Our target is rep, a replication protein from Acinetobacter baumannii, and the stretch we work with may be only one domain of it. Its sequence is: MTEKRREELKKGLETWKNVHRGSVMLLTLTFSHSQSESLKSLLERQRKAYKIFLETTKVKEIFKHFGVKYKIRSLEATYGQNGWHPHFHILLLGYFKIEDLMFRDLLAELWIKSCVRAGLNAPSMTHGLDLRDGTYADQYVSKWG

Against it we set a minibinder of 63 residues, a single helix followed by strands, which starts out as: MKDKIEVFVELAEEVLEFMKKRGLKVEDVPVRVALIEDDKNGFIFGEVKDKDGNTIKRIPLDL

The two are predicted to dock like this:
């Protein structure tokens, strides 16, 4: 049941922050697509891009620096005039400092390269990746449910 | 077990069919389909929201 699972996620995030004194960052990954592509094809390429991104040595080093212990990924798609628009929201559960937001541009460059290697159009530096403080991630969990 | 992408696509198609049967236009009802996973467990749900963000329908799925 979706409501019970959403409540479990909220409790897990509370435990992470309050008991383990962990922090949360919100990573948002988007990519360009054309209207002629099927949703399945887009999602398969997105999954490939995400795998390439996470397997990139520099990304692994940055996530290790962040102390990432857990990831919670939301694959979302909205439907508009141009069809489906899929994107990832990823909660990174780690031990972050506010200064770690400086890694946003490097991660965006690496994400763009990963998209191209997966056969997607290159997203822009501005719109391809967003990295922000996720301390109030319970607001995101409510929006997901 | 079905691939998670196939489950997501099927859910997305069900949401669009729901909108079509109700005569809903995309500009009147923002449609969002979400798959949420952690490293150990996954779950899926779908929803149709009105223009004010209220959930009209929720489609629970298990993986």
């Amino acid at each position: 049941m979706t409501e019970k699972r959403r409540e479990e996620l909220k409790k897990g995030l509370e435990t992470w922050k309050n008991v383990h004194r962990g922090s949360v960052m919100l990573l948002t990954l988007t990519f360009s697509h054309s209207q002629s592509e099927s949703l399945k094809s887009l999602l398969e390429r997105q999954r490939k891009a995400y795998k390439i991104f996470l397997e990139t040595t520099k990304v692994k080093e940055i996530f290790k620096h962040f102390g990432v212990k857990y990831k919670i990924r939301s694959l979302e798609a909205t439907y508009g005039q141009n069809g489906w628009h899929p994107h990832f929201h990823i909660l990174l559960l780690g031990y972050f400092k506010i200064e770690d937001l400086m890694f946003r541009d490097l991660l965006a460059e690496l994400w763009i390269k990963s998209c191209v290697r997966a056969g997607l159009n290159a997203p822009s530096m501005t719109h391809g990746l967003d990295l922000r403080d996720g301390t109030y991630a319970d607001q995101y969990v409510s929006k997901w449910g | 077990m079905k691939d998670k992408i196939e489950v997501f696509v099927e859910l997305a198609e069900e949401v669009l069919e729901f909108m079509k049967k109700r005569g809903l236009k995309v500009e009147d009802v923002p449609v969002r389909v979400a798959l949420i996973e952690d490293d150990k467990n996954g779950f899926i749900f779908g929803e149709v929201k009105d223009k004010d963000g209220n959930t009209i329908k929720r489609i629970p799925l298990d993986l």

Where do the two meet? On the target, the centre of the site is a strand running from K71 to Y79, with W84 close by. On one side lies a helix carrying L39, K40, L43, E44 and R47. On the other lie the first helix, with R5 and R6, and the chain end at W144 and G145. So the surface mixes greasy and aromatic patches with a good deal of positive charge. The binder lays its helix near L39 to R47 and W84, and pairs its first strand, backbone to backbone, with the target's strand.

Every structure here is a model, and every effect on binding is a computed score for the interface, not a laboratory result.

Would the mutant carrying I5V and D38S be preferred over the starting design for engaging the target? No; neither is predicted to bind better. I5 sits on the binder's helix, against the target's K40, L43, E44 and R47. V5 gives up only E44. In a loop, D38 lightly touches K71 and I72, and S38 does much the same. Valine is smaller but still greasy, which may be why little changes. The starting design stays as the current lead.

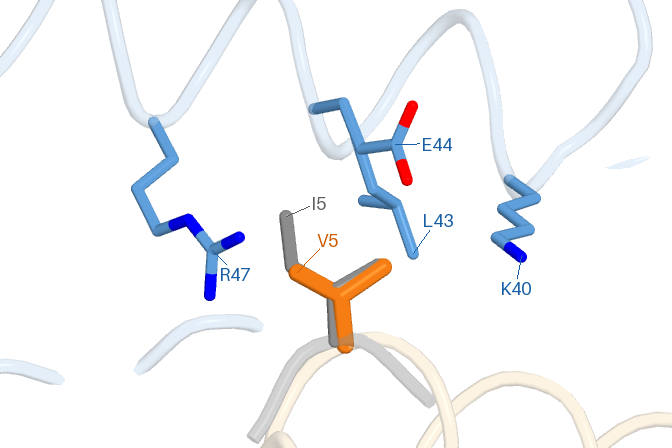
Close-up of I5V beside the target's K40, L43, E44 and R47, with the old side chain gray, the new one orange and the target's residues blue. The close-ups each come from a single predicted structure, whose polar contacts are dashed; the text counts only contacts that most of the models share.

If we make V26P and A34E together, does predicted binding go down? No, it stays about level. In its loop, P26 keeps the contact V26 has with the target's Y79. On the first strand, A34 only grazes S74, L75 and E76, whereas E34 hydrogen-bonds to S74 and W144 but also sits close to E76, another acid. Perhaps the new bonds and the like charges offset each other. Neither substitution is kept.

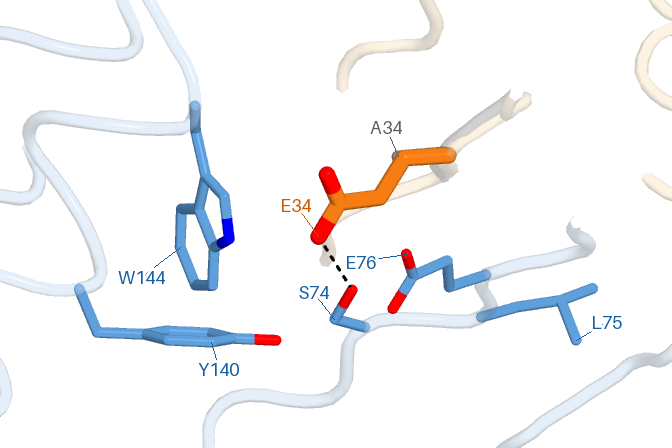
Close-up of A34E, with the target's S74, L75, E76 and W144 among the residues drawn.

Now V26P returns, this time with V31T. Does the pair hurt or help predicted binding? It helps, plainly. P26 again rests against the target's Y79. On the first strand, T31 keeps V31's backbone pairing with Y79 and lies against that residue, but gives up W84. Nearby, the binder's E27 gains contact with Q81. These contacts do not clearly explain the gain, and neither substitution is tested alone. Both are carried forward in the new current lead.

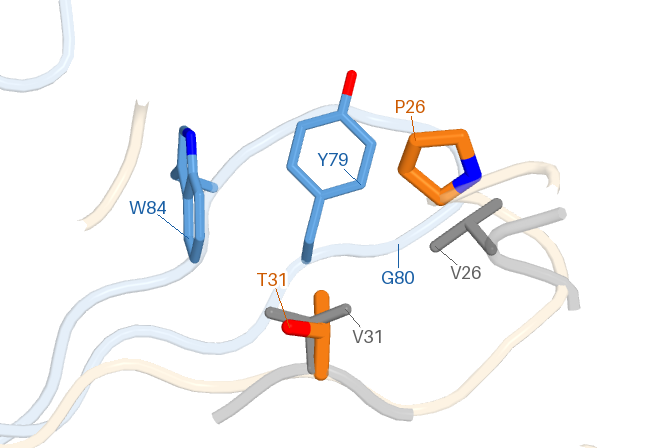
Close-up of V31T and V26P near the target's Y79, G80 and W84.

Take four substitutions at once: P30D, D38T, F43Y and I56L. Is this mutant better, worse or the same as the current lead? Much better, by prediction. On the second strand, F43 lies against the target's T2, R5, R6 and W144. Y43 trades R6 for L9, and its side chain adds a hydrogen bond to the backbone of W144. T38 now rests on I72, and the binder's R32 forms a salt bridge with E76. Positions 30 and 56 have no lasting contact with the target before or after. The new contacts may contribute, but nothing here separates the four. All are carried forward.

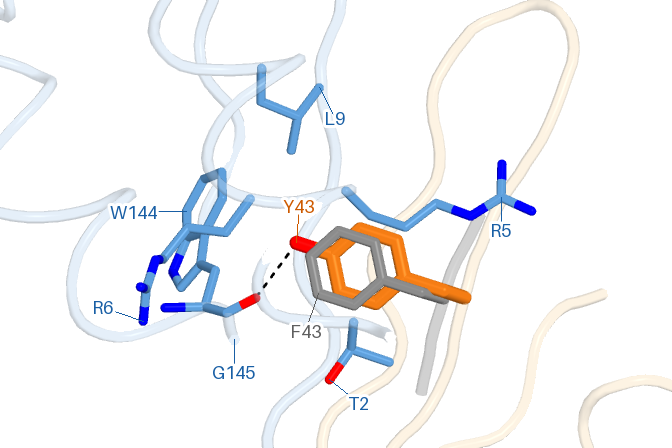
Close-up of F43Y, with the target's T2, R5, R6, L9, W144 and G145.

Does combining D3P, A12V, T31V and A34G impair binding to the target? Yes, severely, in the model. D3, in the loop before the helix, holds the target's R47 by a salt bridge, and P3 makes no lasting contact. On the helix, V12 keeps A12's contact with W84 and adds L39. V31 keeps its pairing with Y79 and regains W84, while G34 still only skims L75 and E76. Proline carries no charge to offer R47, so that loss probably contributes, though four changes are mixed. The current lead stands.

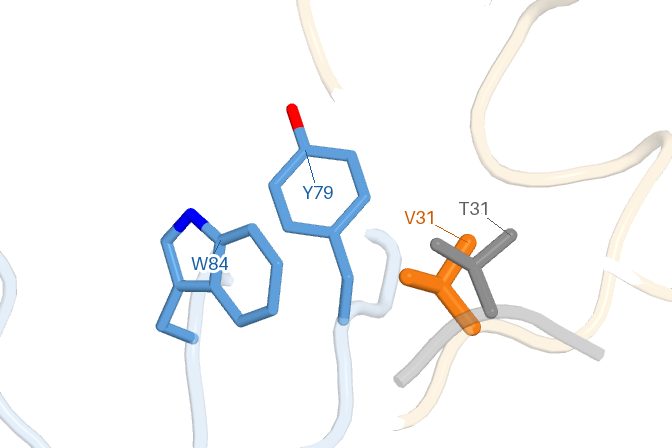
Close-up of T31V beside the target's Y79 and W84.

Would a mutant with T31Q and Y43W be preferred over the current lead? No, the current lead is predicted to bind far better. Q31 still lies against the target's Y79, but a side-chain hydrogen bond to that residue's backbone replaces the strand pairing. W43 keeps T2, R5, L9 and the hydrogen bond to the backbone of W144, yet no longer lies against W144 itself. The binder's M19 and P26 also lose contacts with Y79 and G80. Both new side chains are larger, and the extra bulk may disturb the fit.

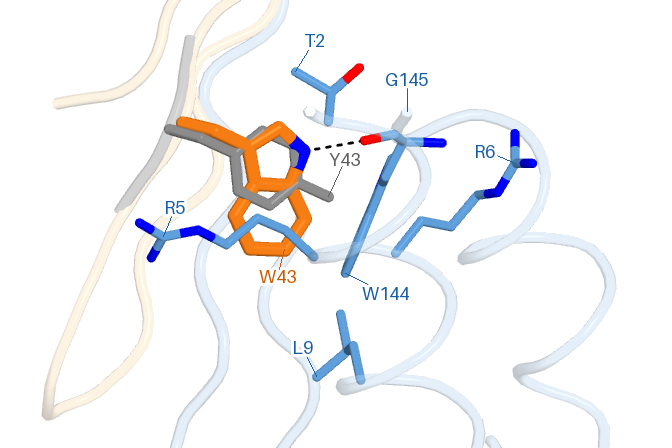
Close-up of Y43W, with the target's T2, R5, R6, L9, W144 and G145.

After F8V and P60M, does predicted binding go down? No, it goes up, plainly. On the helix, F8 touches the target's L43, L75 and A77, and V8 keeps only L43. On the third strand, P60 lies against T2, while M60 reaches M1, E3 and R6. The longer, flexible methionine may make up for the smaller valine, but the two come together, so the credit stays undivided. Both are carried forward.

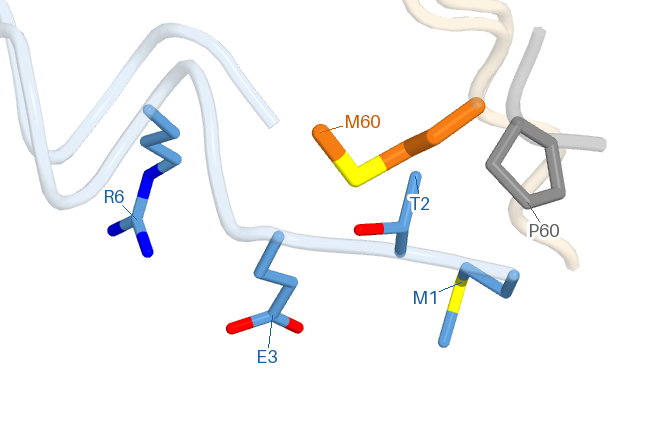
Close-up of P60M, with the target's M1, T2, E3 and R6.

Say whether A34V with K57F hurts or helps. Neither, according to the prediction. V34 stays against the target's E76, just as A34 does in the current lead. Position 57, on the third strand, has no lasting contact with the target as lysine or as phenylalanine. Elsewhere, the binder's V15 gains W84, while N41 loses R5 and both Y43 and M60 lose R6. These shifts may roughly cancel. The current lead is unchanged.

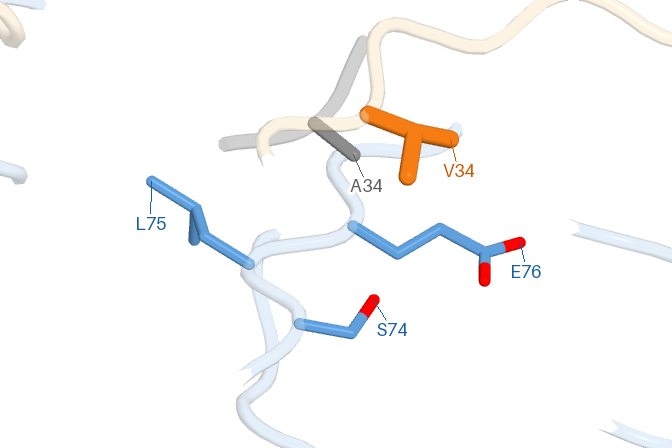
Close-up of A34V near the target's S74, L75 and E76.

Is the mutant with A34S and I36F better, worse or the same? Much worse, by prediction. S34 is left merely grazing L75 and E76. Further along the same strand, I36 lies against the target's S74 and W144. F36 keeps W144 and swaps S74 for L9 and I72, so it gains greasy contact and the mutant still loses. The large ring may upset its surroundings: the binder's L35 loses its side-chain contact with L75, and N41 loses R5. The trial does not separate the two substitutions.

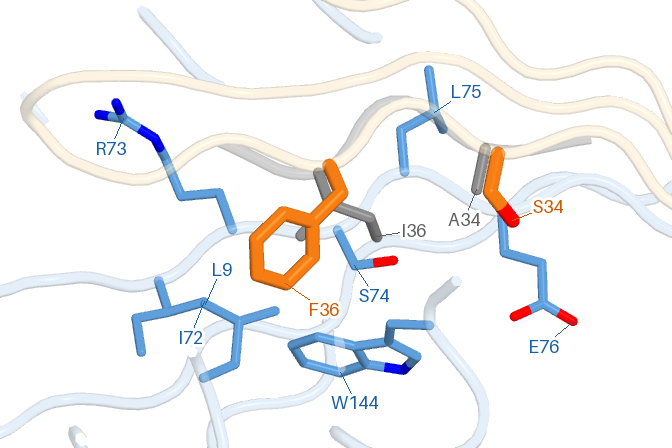
Close-up of I36F and A34S, with the target's L9, I72, S74, L75, E76 and W144 among the residues drawn.

Does the set P26R, E27D, A34F and F45L impair binding? Yes, plainly, in the prediction. R26 still touches the target's Y79, G80 and Q81, but D27 no longer reaches Q81. F34 keeps E76 and adds W144. On the second strand, F45 rests against W144 and G145, and L45 keeps only G145. Losing an aromatic contact with W144 may be part of the cost, but four substitutions share the blame. None is kept.

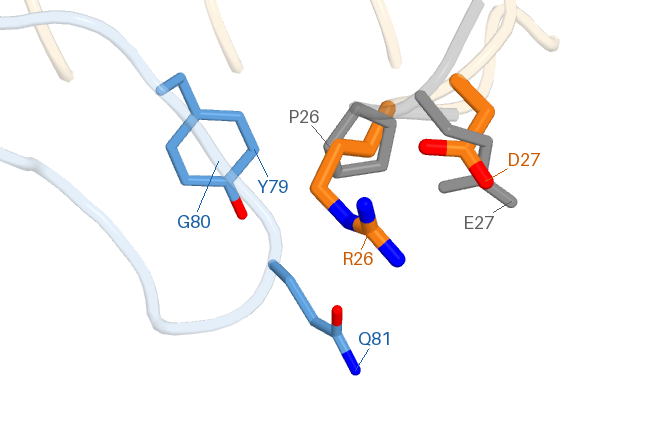
Close-up of P26R and E27D beside the target's Y79, G80 and Q81.

Would I5V with I36L be preferred over the current lead? No, the current lead is predicted to bind better. V5 keeps the target's L43 and R47 and even adds E44. L36 keeps W144 but trades S74 for I72. Meanwhile the binder's R32 loses its salt bridge with E76, and losing that charge pair may matter. I5V was neutral beside D38S, though in an earlier background, so it is not an obvious culprit.

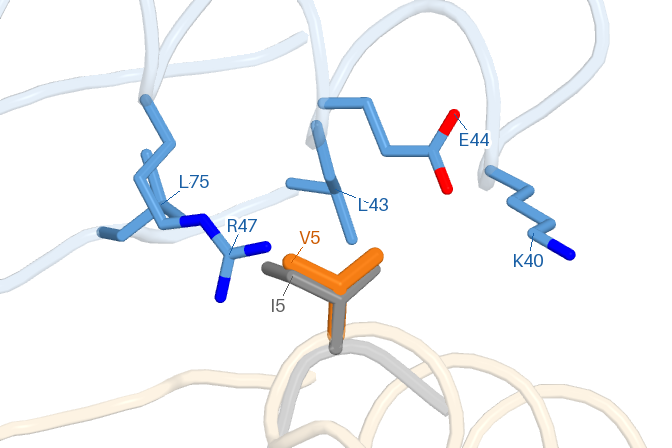
Close-up of I5V, with the target's K40, L43, E44, R47 and L75.

With L16F and N41S in place, does predicted binding go down? Yes, plainly. L16, on the helix, lies against the target's Y79 and W84, and F16 does too. On the second strand, N41 touches R5, and the shorter S41 does not. The binder's M19 also loses Y79, and P26 loses G80 and Q81. Perhaps the bulkier ring at 16 disturbs these neighbours. The current lead stands.

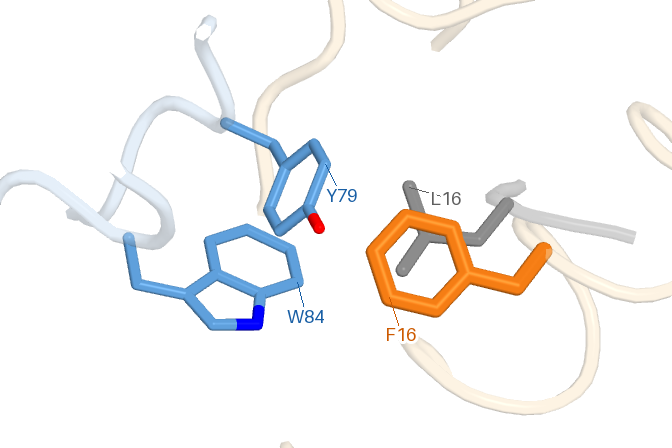
Close-up of L16F beside the target's Y79 and W84.

Do T31V, L35M, E37L and N41S, taken together, hurt or help? They hurt, plainly, by prediction. V31 keeps both the pairing and the contact with the target's Y79, and M35 does the same with L75. E37 is different: it bridges to R73 by charge, whereas L37 keeps only the backbone pairing and a greasy contact. S41 again loses R5. Neutral leucine cannot replace a salt bridge, a likely part of the loss, though not one the trial isolates.

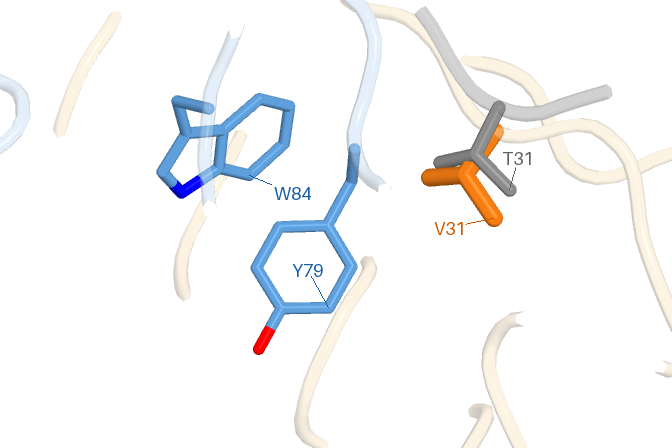
Close-up of T31V beside the target's Y79 and W84.

Is D3F with L16S better, worse or the same? Much worse, in the prediction. D3 bridges to the target's R47, although it also sits near the acidic E44. F3 has no lasting contact at all. L16 covers Y79 and W84, and S16 only brushes W84. One change removes a charge, and the other puts a small polar group where a greasy one sits. Either may be costly, and we cannot say which costs more.

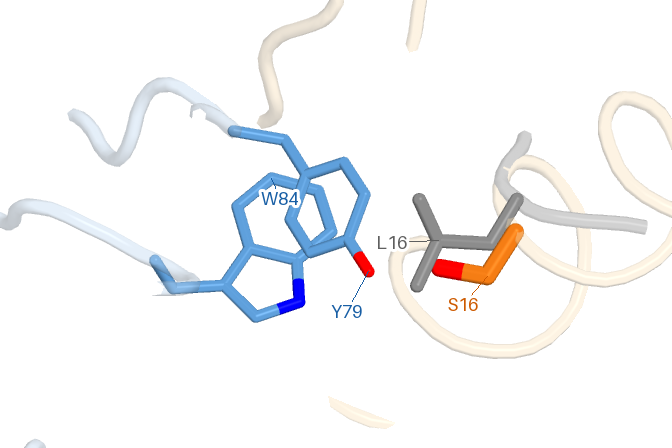
Close-up of L16S beside the target's Y79 and W84.

Does L16I with E27P impair binding? No; predicted binding is left about intact. I16 lies against the target's Y79 and W84, exactly as L16 does. In the loop, P27 rests more firmly on Q81 than E27. Isoleucine matches leucine in size and greasiness, which probably explains the calm at 16. Neither substitution is adopted.

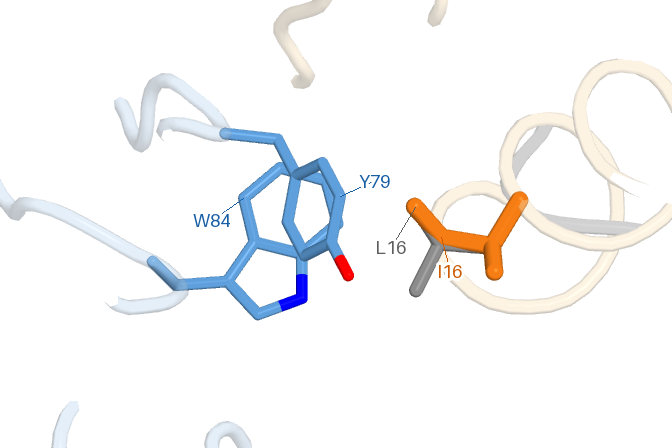
Close-up of L16I beside the target's Y79 and W84.

Would E6D with A12V be preferred? No, the current lead is predicted to bind far better. Yet the direct contacts look richer: on the helix, D6 forms a salt bridge with the target's K40, where E6 only skims it, and V12 adds L39 to W84. The losses lie elsewhere, where the binder's R32 drops its salt bridge with E76 and L35 its side-chain contact with L75. Valine's added bulk at 12 may shift the fit, but this remains a guess.

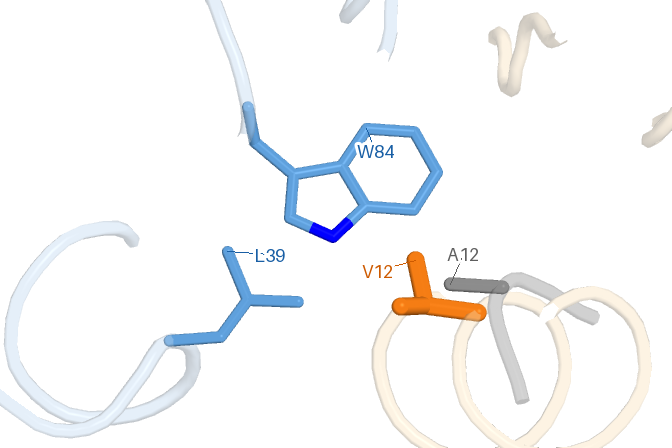
Close-up of A12V beside the target's L39 and W84.

If D3Q and G42Q go in, does predicted binding go down? Yes, plainly. Q3 loses the target's R47, and Q42, on the second strand, loses G42's light touch on R5. The binder's Y43 also lets go of W144's side chain, and F45 of G145. Glutamine is polar but uncharged, so it cannot form D3's salt bridge, and that probably contributes.

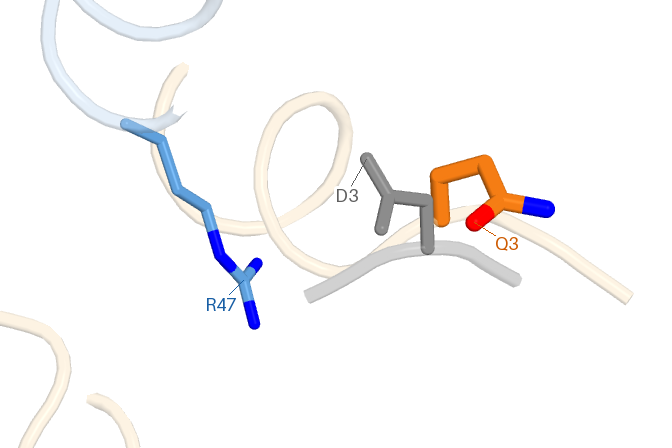
Close-up of D3Q beside the target's R47.

Say whether L35V with F45M hurts or helps. Neither, by prediction. V35 keeps the backbone pairing with the target's L75 but not the side-chain contact. M45 keeps W144 and gives up G145. Y43 loses its contacts with W144, while I5 gains K40 and E44, and R58 gains a hydrogen bond to the backbone of G145. Gains and losses may balance. The current lead stays.

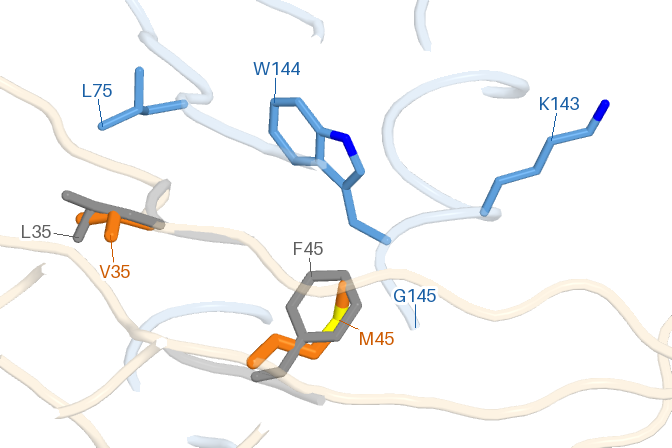
Close-up of L35V and F45M, with the target's L75, K143, W144 and G145.

Is the mutant with T38D and Y43F better, worse or the same? About the same, by prediction. D38 rests against the target's L9, and its backbone hydrogen-bonds to R73. F43 loses the hydrogen bond to the backbone of W144 but keeps R5, R6 and W144 and adds L9. Keeping an aromatic ring of similar size may be enough here. The current lead is not replaced.

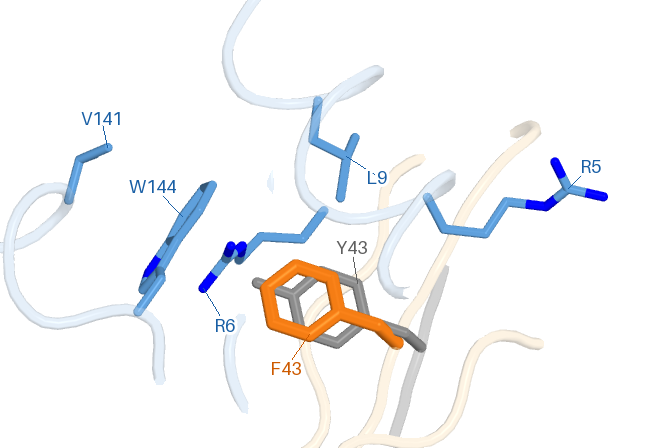
Close-up of Y43F, with the target's R5, R6, L9 and W144 among the residues drawn.

So the best design overall is the lead that has stood since F8V and P60M. It carries V26P, V31T, P30D, D38T, F43Y, I56L, F8V and P60M, and is predicted to bind far better than the starting design: MKDKIEVVVELAEEVLEFMKKRGLKPEDVDTRVALIETDKNGYIFGEVKDKDGNTLKRIMLDL

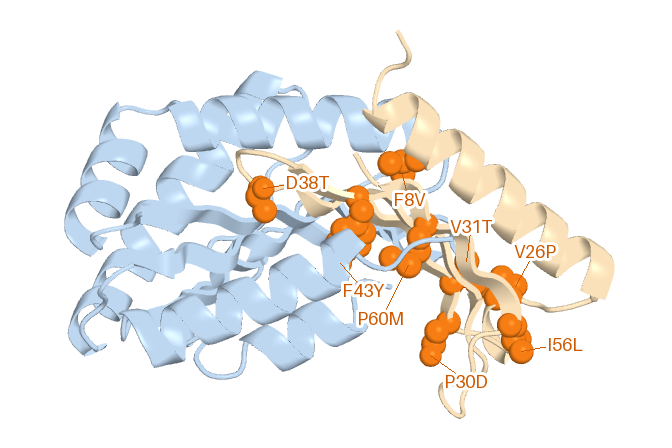
The whole final complex, with the target pale blue, the binder pale orange and the side chains that differ from the start shown as orange spheres.

What, then, does this target want from a binder? The predictions favor a first strand that pairs with the target's strand from R73 to Y79, with E37 facing R73 and R32 facing E76. They favor an acid at position 3 for R47: proline, phenylalanine and glutamine all appear in losing mutants, though always in company.

Around Y79 and W84 they favor a medium, greasy side chain at 16, where leucine and isoleucine serve alike, while serine and phenylalanine appear in losing sets. Small A12 looks best left alone, since valine there twice accompanies a large loss. T31 sits in the lead, and its replacements by valine and glutamine all fall in losing sets.

Near R5, R6 and W144, position 43 suits tyrosine or phenylalanine, while tryptophan arrives with a large loss. Position 45 seems to want a side chain that reaches W144, as phenylalanine and methionine do. I36 is the safer choice over leucine or phenylalanine, and M60 offers useful reach towards M1, E3 and R6.

What should we avoid? Giving up charge pairs, putting small polar groups against the aromatic patch, and assuming that more contacts mean better binding. Most of these substitutions were tried in company, so each lesson is a lean, not a law, until single changes and real experiments test it.